Target, an RNA polymerase sigma factor 70 region 4 type 2 domain-containing protein from an Actinomycetes bacterium (possibly a single domain of it): MVDALWRAIDRLDLDLKLAILLRDVAGFSYSEIGEILEITLPTVKWRIYKAREGVQLALARQGLTPATDDEQAAATG

Starting nanobody (VHH): QVQLVESGGGLVRTGGSLRLSCAASGSLSGFSRVKWYRQAPGLQREWIATIPVGFPNFYASSVEGRFTGSRENEETVYLYLNNLEPEDTAVYYCEVSRLFSDEGYWGQGTQVTVSS

In silico complex, binder last:
Amino acid sequence: MVDALWRAIDRLDLDLKLAILLRDVAGFSYSEIGEILEITLPTVKWRIYKAREGVQLALARQGLTPATDDEQAAATG
Amino acid sequence: QVQLVESGGGLVRTGGSLRLSCAASGSLSGFSRVKWYRQAPGLQREWIATIPVGFPNFYASSVEGRFTGSRENEETVYLYLNNLEPEDTAVYYCEVSRLFSDEGYWGQGTQVTVSS
């Protein structure tokens, strides 16, 4: 599971990869990520959304589904 | 449903050591990141450590070299506090978050008091 997670993250485009690493691995807030990367809050939200979508799809193709899929899907608005 | 319990706080003398624990119940196994914060009286809450899944730990400069995080298992994380100073006196909190979730879960905190 953890190895598949890192492989999926590693395959993301750099902008998406940085956003998900800062958010989901390091735990920075969306505002902090915007400051770190010098991008707007809507851009941060979009990048995290796309990064999470890409990783979750990659994991699902391998039969791996994290326990929080419903919460993640609800957060994609 | 997730419940968090911080424990291991107490009164110690300068130079002493403590082990704090952050224990989650419920379904946080496997994909949880733990962050430690502390709040001294009259001050803002301060981030001190992050214990990510599958990455090296991150520490605030104020505690690096003295505090060490260690994951016991997928539901329990320890924070070892060494060479404590009076400035470390605070209520210590853990925050647990699942990957791909924007929700964080907080405990009620554990008091650490360091006497001169």
């Amino acid at each position: 599971m953890v190895d598949a997670l890192w492989r999926a993250i590693d395959r993301l485009d750099l902008d998406l990869k940085l956003a998900i690493l800062l958010r989901d691995v390091a735990g920075f807030s969306y505002s902090e990520i915007g400051e770190i990367l010098e991008i707007t809050l809507p851009t941060v939200k979009w990048r995290i959304y796309k990064a999470r979508e890409g990783v979750q799809l990659a994991l699902a193709r391998q039969g791996l589904t994290p326990a929080t899929d419903d919460e993640q899907a609800a957060a994609t608005g | 449903q997730v419940q968090l319990v911080e424990s291991g706080g107490g009164l110690v003398r300068t130079g002493g050591s403590l082990r704090l624990s952050c224990a989650a119940s419920g379904s946080l196994s496997g994909f949880s990141r733990v962050k430690w914060y502390r709040q001294a009286p009259g001050l803002q809450r301060e981030w001190i450590a992050t214990i990510p899944v599958g990455f090296p730990n991150f520490y605030a400069s104020s505690v690096e070299g003295r505090f060490t995080g260690s994951r016991e298992n997928e539901e329990t994380v320890y924070l070892y506090l060494n060479n404590l100073e009076p400035e470390d006196t605070a209520v210590y909190y853990c925050e647990v978050s699942r990957l791909f979730s924007d929700e964080g879960y907080w405990g009620q905190g554990t008091q650490v008091t360091v006497s001169s």

The site was largely helical, with nonpolar target residues such as L5, W6, I20, V25 and L59 alongside the charged R23, D24 and R52. The starting binder contacted it through all three CDR loops. Residues are numbered sequentially along each chain, not by an antibody scheme. Every structure and binding outcome reported here was computed, not measured. Each candidate was built on the best design so far, the parent, which was replaced only when surpassed.

Swapped into the parent, R33L/F55I/F100N/E103G was predicted to impair binding severely, and no reliable pose emerged. Binder R33 had hydrogen-bonded to the backbone of target R23 and D24, which a leucine side chain cannot do. Binder F55 had rested on target W6 and V25, and binder F100 against target I20, D24, R52, V55, Q56 and L59. Shrinking both rings probably added to the loss, while binder E103 had no steady contact to lose.

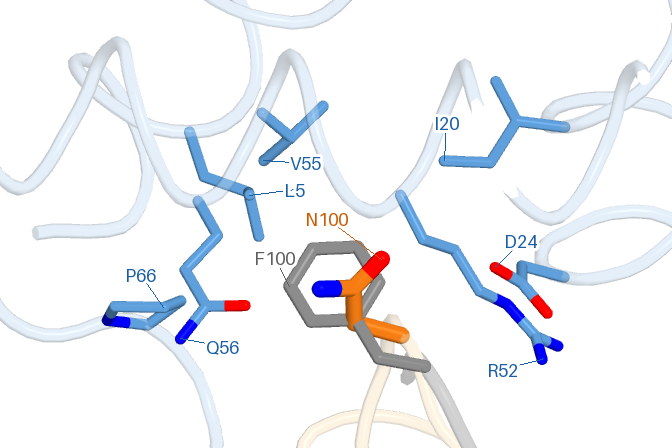
F100N near target I20, D24, R52 and V55, with the old side chain gray, the new one orange and target residues blue. In every panel, a dashed line is a polar contact in that particular model; some don't hold up in repeat predictions, and the text doesn't count them.

The predicted outcome of L99A/F100L/D102G/Y105D was a greatly destabilized complex with no settled pose. Binder D102 had formed salt bridges with target R23 and R52 and a hydrogen bond with target Y30, all beyond the reach of glycine. The swaps also trimmed binder L99, which had lain against target L5 and D24, and removed the ring of binder F100. Binder Y105 had made no lasting contact.

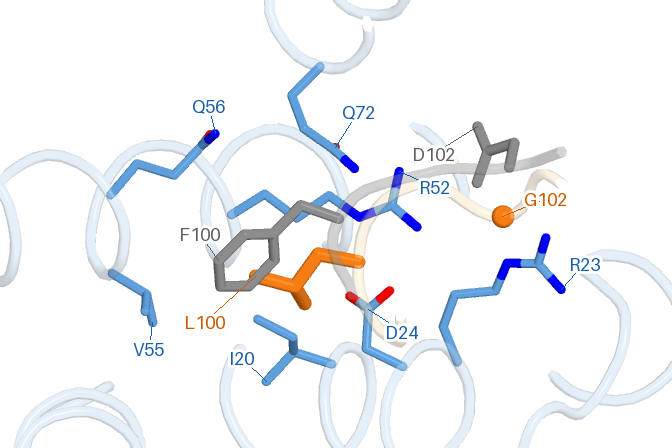
F100L and D102G, overlaid on the parent's pose, near target I20, R23, D24 and R52.

By the model's reckoning, G30S/V53T/L99F/G104S was a stronger binder, and it became the parent. Binder F99 kept leucine's contact with target L5, and binder T53 settled against target V2, which valine had only grazed. Neither new serine held a steady contact. Binder S32 replaced binder R33 in bonding to the target D24 backbone, and the binder S101 backbone gained a hydrogen bond to target R52. A closer fit to the nonpolar patch may have helped, but no swap could be credited alone.

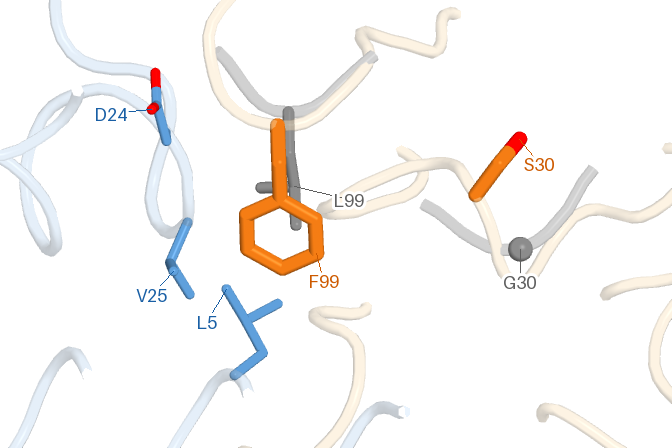
L99F and G30S, shown with target L5, D24 and V25.

Given P52G/G54A/F99L/S101N, the model expected sharply diminished binding and could not place the binder reliably. Binder P52 had contacted target V25, and glycine would remove that surface and loosen CDR2. Binder G54 had skimmed target W6, F99L reversed an earlier swap beside target L5, and binder S101 had bonded to target R52 through its backbone. Altered loop shapes were a possible cause.

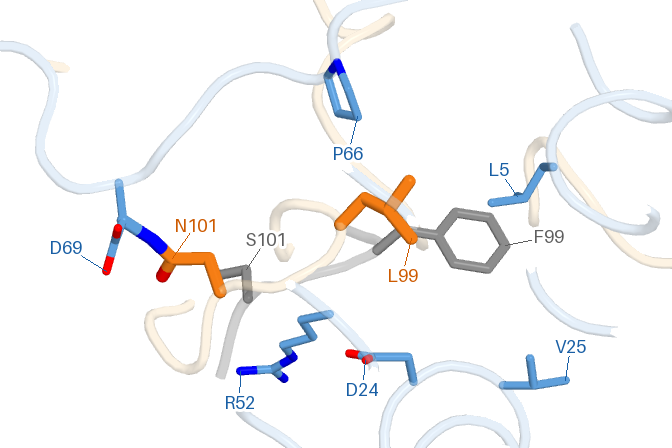
F99L and S101N near target L5, D24, V25 and R52.

The model indicated that G54F/D102L weakened the interface drastically, leaving no dependable pose. Leucine is close to aspartate in size but cannot pair with target R23 and R52 or hydrogen-bond to target Y30. A ring at binder position 54 may also have crowded target W6.

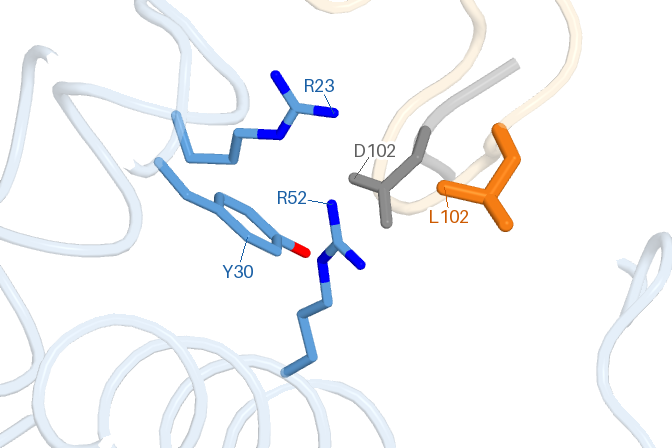
D102L beside target R23, Y30 and R52.

Introduced into the parent, P52V/S101W was predicted to impair binding heavily, with the pose unresolved. Valine kept a nonpolar group where binder P52 had met target V25, but lacked proline's backbone constraint. Tryptophan's bulk may have disturbed the backbone hydrogen bond from binder position 101 to target R52.

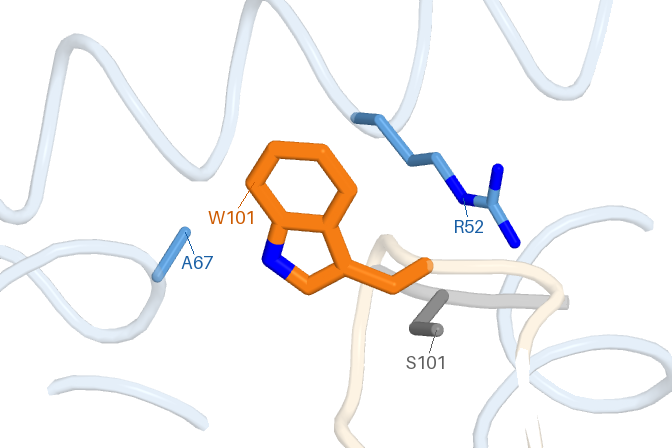
S101W near target R52 and A67.

For F99K/F100D/S101D/D102W, the computed outcome was a far less stable complex of uncertain geometry. The swaps put charges where binder F99 and F100 had covered target L5, I20 and V55, and removed the carboxylate that had paired with target R23 and R52. The new aspartates, including the one replacing binder S101, apparently could not compensate.

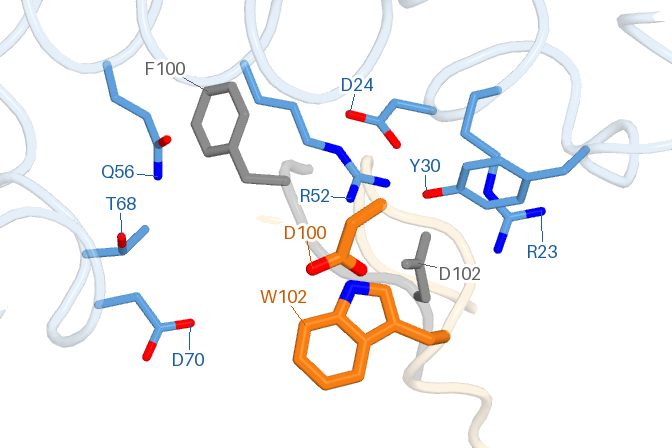
F100D and D102W, overlaid on the parent's pose, near target R23, D24, Y30 and R52.

As modelled, T50F/P52V/F100S/D102E was a weaker binder than the parent and adopted a shifted pose. Binder F50 reached target L22, A26 and F28, whereas threonine had only brushed target V25 and A26, and binder V52 still met target V25. However, binder S100 and E102 held no steady contacts, and binder K35 lost its hydrogen bond to the target G27 backbone. The new contacts seemingly did not repay these losses, and keeping a negative charge did not preserve the salt bridges in this candidate.

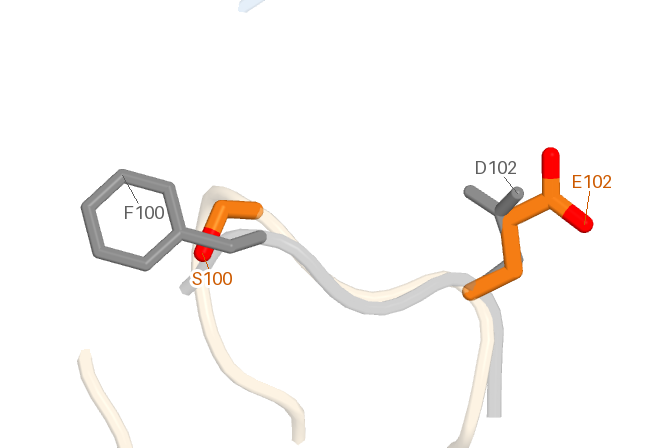
F100S and D102E, with the parent overlaid on the candidate's pose and no target residue near enough to draw.

With F100Y alone, the expected binding was greatly diminished, and no pose was trustworthy. Binder F100 had nestled among target L5, I20, R52, V55 and Q56, its backbone bonded to target D24. Tyrosine adds only a hydroxyl, suggesting that this pocket had no room or hydrogen-bonding partner for it.

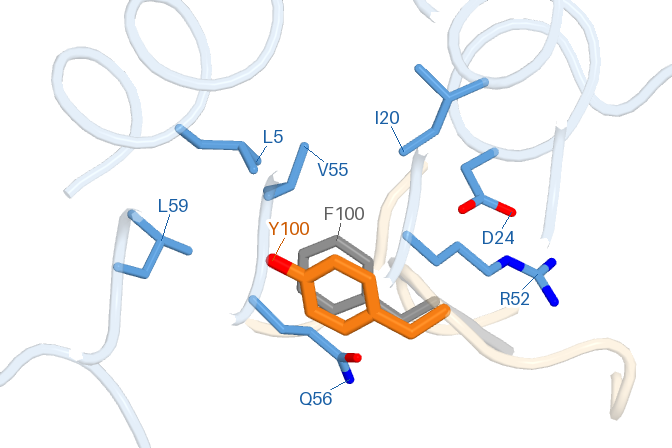
F100Y among target L5, I20, D24, R52, V55, Q56 and L59.

According to the model, F31E/S32T/T53S/N57T weakened the interface severely and left the binder's position uncertain. Binder S32 had bonded to the target D24 backbone, and binder T53 had touched target V2. Binder F31 and N57 had no steady contacts in this parent, so the contacts did not readily explain so large a loss.

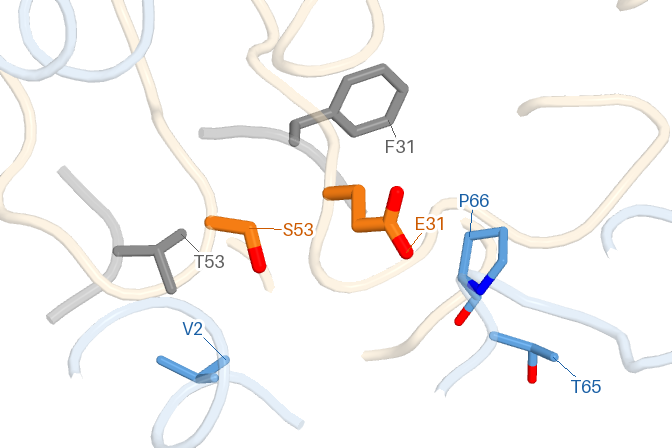
T53S and F31E, shown with target V2, T65 and P66.

Swapped into the parent, G54F/D102W was predicted to impair binding greatly, again without a credible pose. Tryptophan, like leucine, could not replace the salt bridges of binder D102 to target R23 and R52. Because G54F accompanied both swaps, any crowding of target W6 remained inseparable from the lost charge.

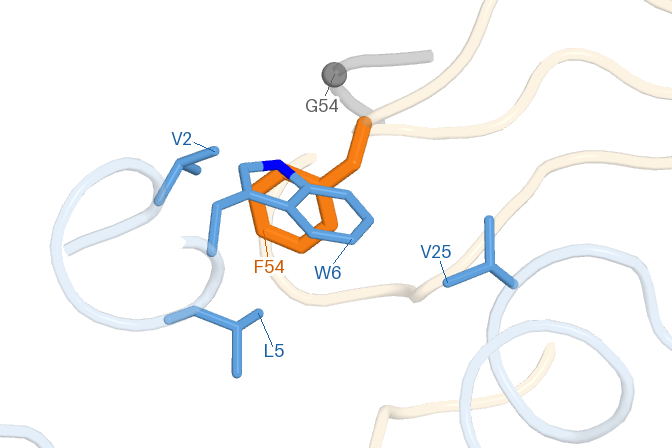
G54F, overlaid on the parent's pose, near target V2, L5, W6 and V25.

The modelled outcome of F100E/S101V was a strongly destabilized complex with no clear arrangement. Glutamate brought a charge to the largely nonpolar pocket of binder F100, close to the acidic target D24. Branched valine may also have shifted the binder backbone that had bonded to target R52.

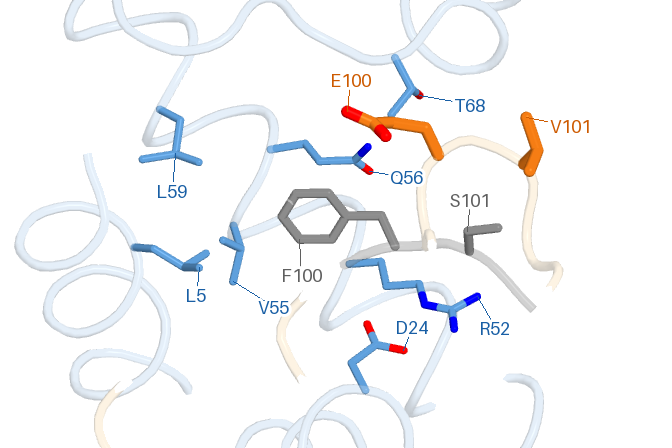
F100E and S101V, overlaid on the parent's pose, near target L5, D24, R52 and V55.

By the model's estimate, S32R/F100D was a far weaker binder and could not be positioned with confidence. Arginine replaced the small binder S32 beside the target D24 backbone. Aspartate was probably too short and too polar to cover target I20 and V55 as binder F100 had.

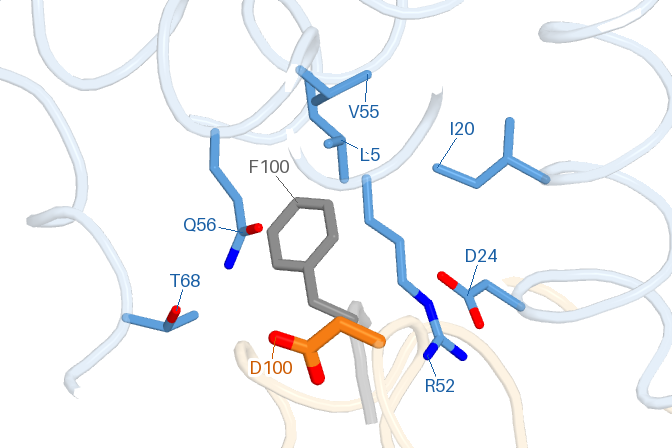
F100D, overlaid on the parent's pose, near target L5, I20, D24, R52 and V55.

Given S32T alone, the model expected improved binding, and this candidate became the parent. Threonine gave up serine's hydrogen bond to target D24 and made no steady contact itself. However, binder F31 now lay against target M1 and L5, and binder R33 bonded to the target R23 backbone while leaving target V25. The added methyl may have repositioned CDR1. The result also suggested that the other swaps had caused the loss in F31E/S32T/T53S/N57T.

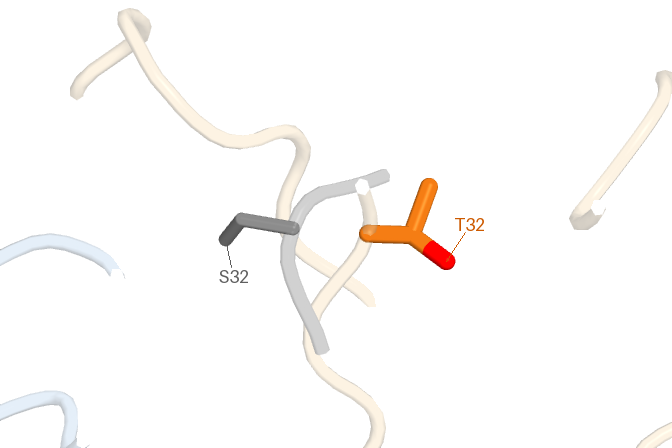
S32T, with the parent overlaid on the candidate's pose and no target residue near enough to draw.

The model indicated that F31W/F99T/F100Y/S101P greatly weakened the interface, yielding no reliable pose. Binder F31 had covered target M1, L5 and L59, and binder F99 had covered target L5, D24 and V25. One ring grew and the other was removed, while proline constrained the binder backbone beside target R52. F100Y might have sufficed for the loss, given its earlier effect alone.

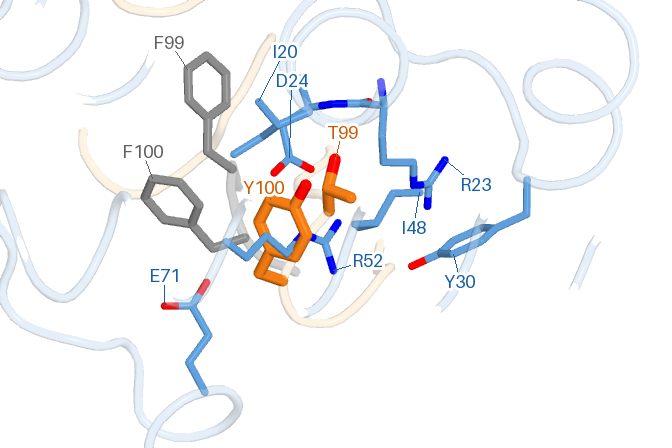
F100Y and F99T, overlaid on the parent's pose, near target I20, R23, D24 and R52.

Placed in the parent, F31R/F55H/F58L/F100Y was predicted to impair binding sharply, with no convincing pose. Arginine brought charge to the nonpolar contacts of binder F31. Histidine put a polar ring where binder F55 had met target L5, W6, I9, L21 and V25, and leucine offered target V25 less surface than binder F58. The presence of F100Y again obscured their individual costs.

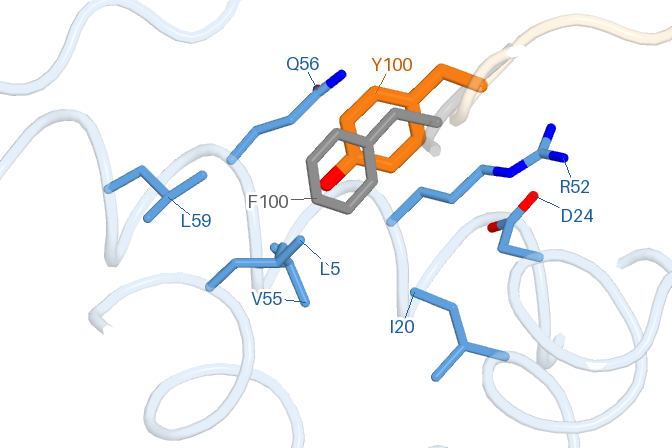
F100Y within reach of target L5, I20, R52, V55 and L59.

The predicted outcome of V34F/R98P was a much more stable complex, and both swaps were kept. Neither new residue steadily touched the target, and binder R98's contact with target T68 disappeared. Binder K35 gained contact with target G27, while binder F55 left target L5. These small changes did not explain the gain. Phenylalanine may have filled space within the nanobody and proline may have stiffened CDR3, but neither was tested alone.

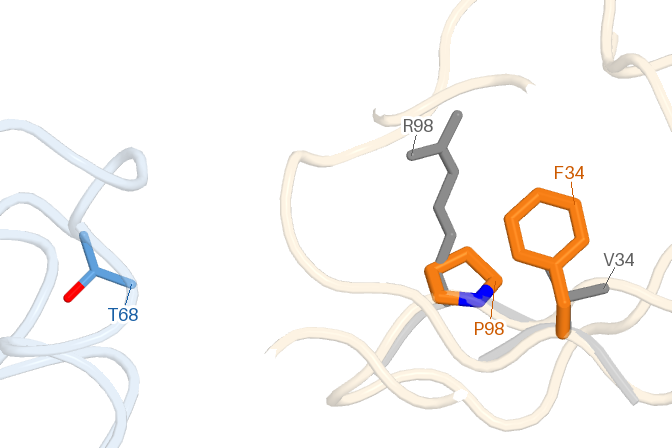
R98P and V34F, shown with target T68.

The best design carried G30S/S32T/V34F/V53T/R98P/L99F/G104S and was predicted to bind far better than the start, with a confidently modelled interface.

Its sequence was: QVQLVESGGGLVRTGGSLRLSCAASGSLSSFTRFKWYRQAPGLQREWIATIPTGFPNFYASSVEGRFTGSRENEETVYLYLNNLEPEDTAVYYCEVSPFFSDESYWGQGTQVTVSS

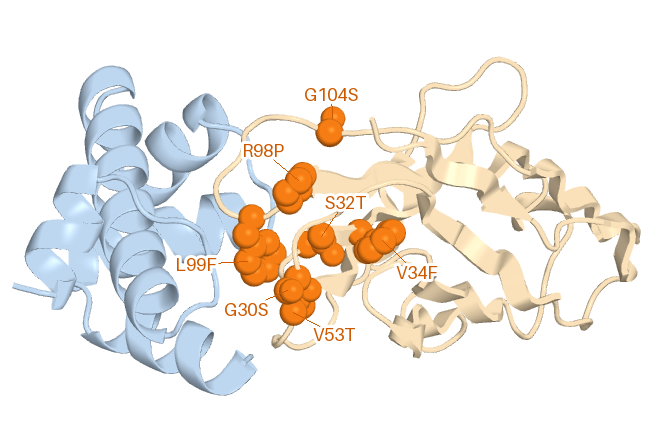
The whole final complex, with the target pale blue, the binder pale orange and side chains differing from the start as orange spheres.

Overall, the predictions favored phenylalanine at binder position 100, against target I20, R52, V55, Q56 and L59, and aspartate at binder position 102, paired with target R23, R52 and Y30. Every candidate that altered either fared worse, although only F100Y was isolated. Binder F31, P52, F55, F58 and F99 supplied nonpolar surface across target M1, L5, W6, I9, L21 and V25. The long, basic binder R33 and K35 bonded to the target backbone at R23, D24 and G27, and the small binder G54 and S101 bonded through their own backbones to target W6 and R52. The predictions disfavored polar or charged replacements for the interface rings, loss of the aspartate, and added bulk at binder positions 54 and 101, mostly on evidence from combined swaps. They favored preserving these contacts while adjusting neighboring binder residues, as with T32 and the F34/P98 pair.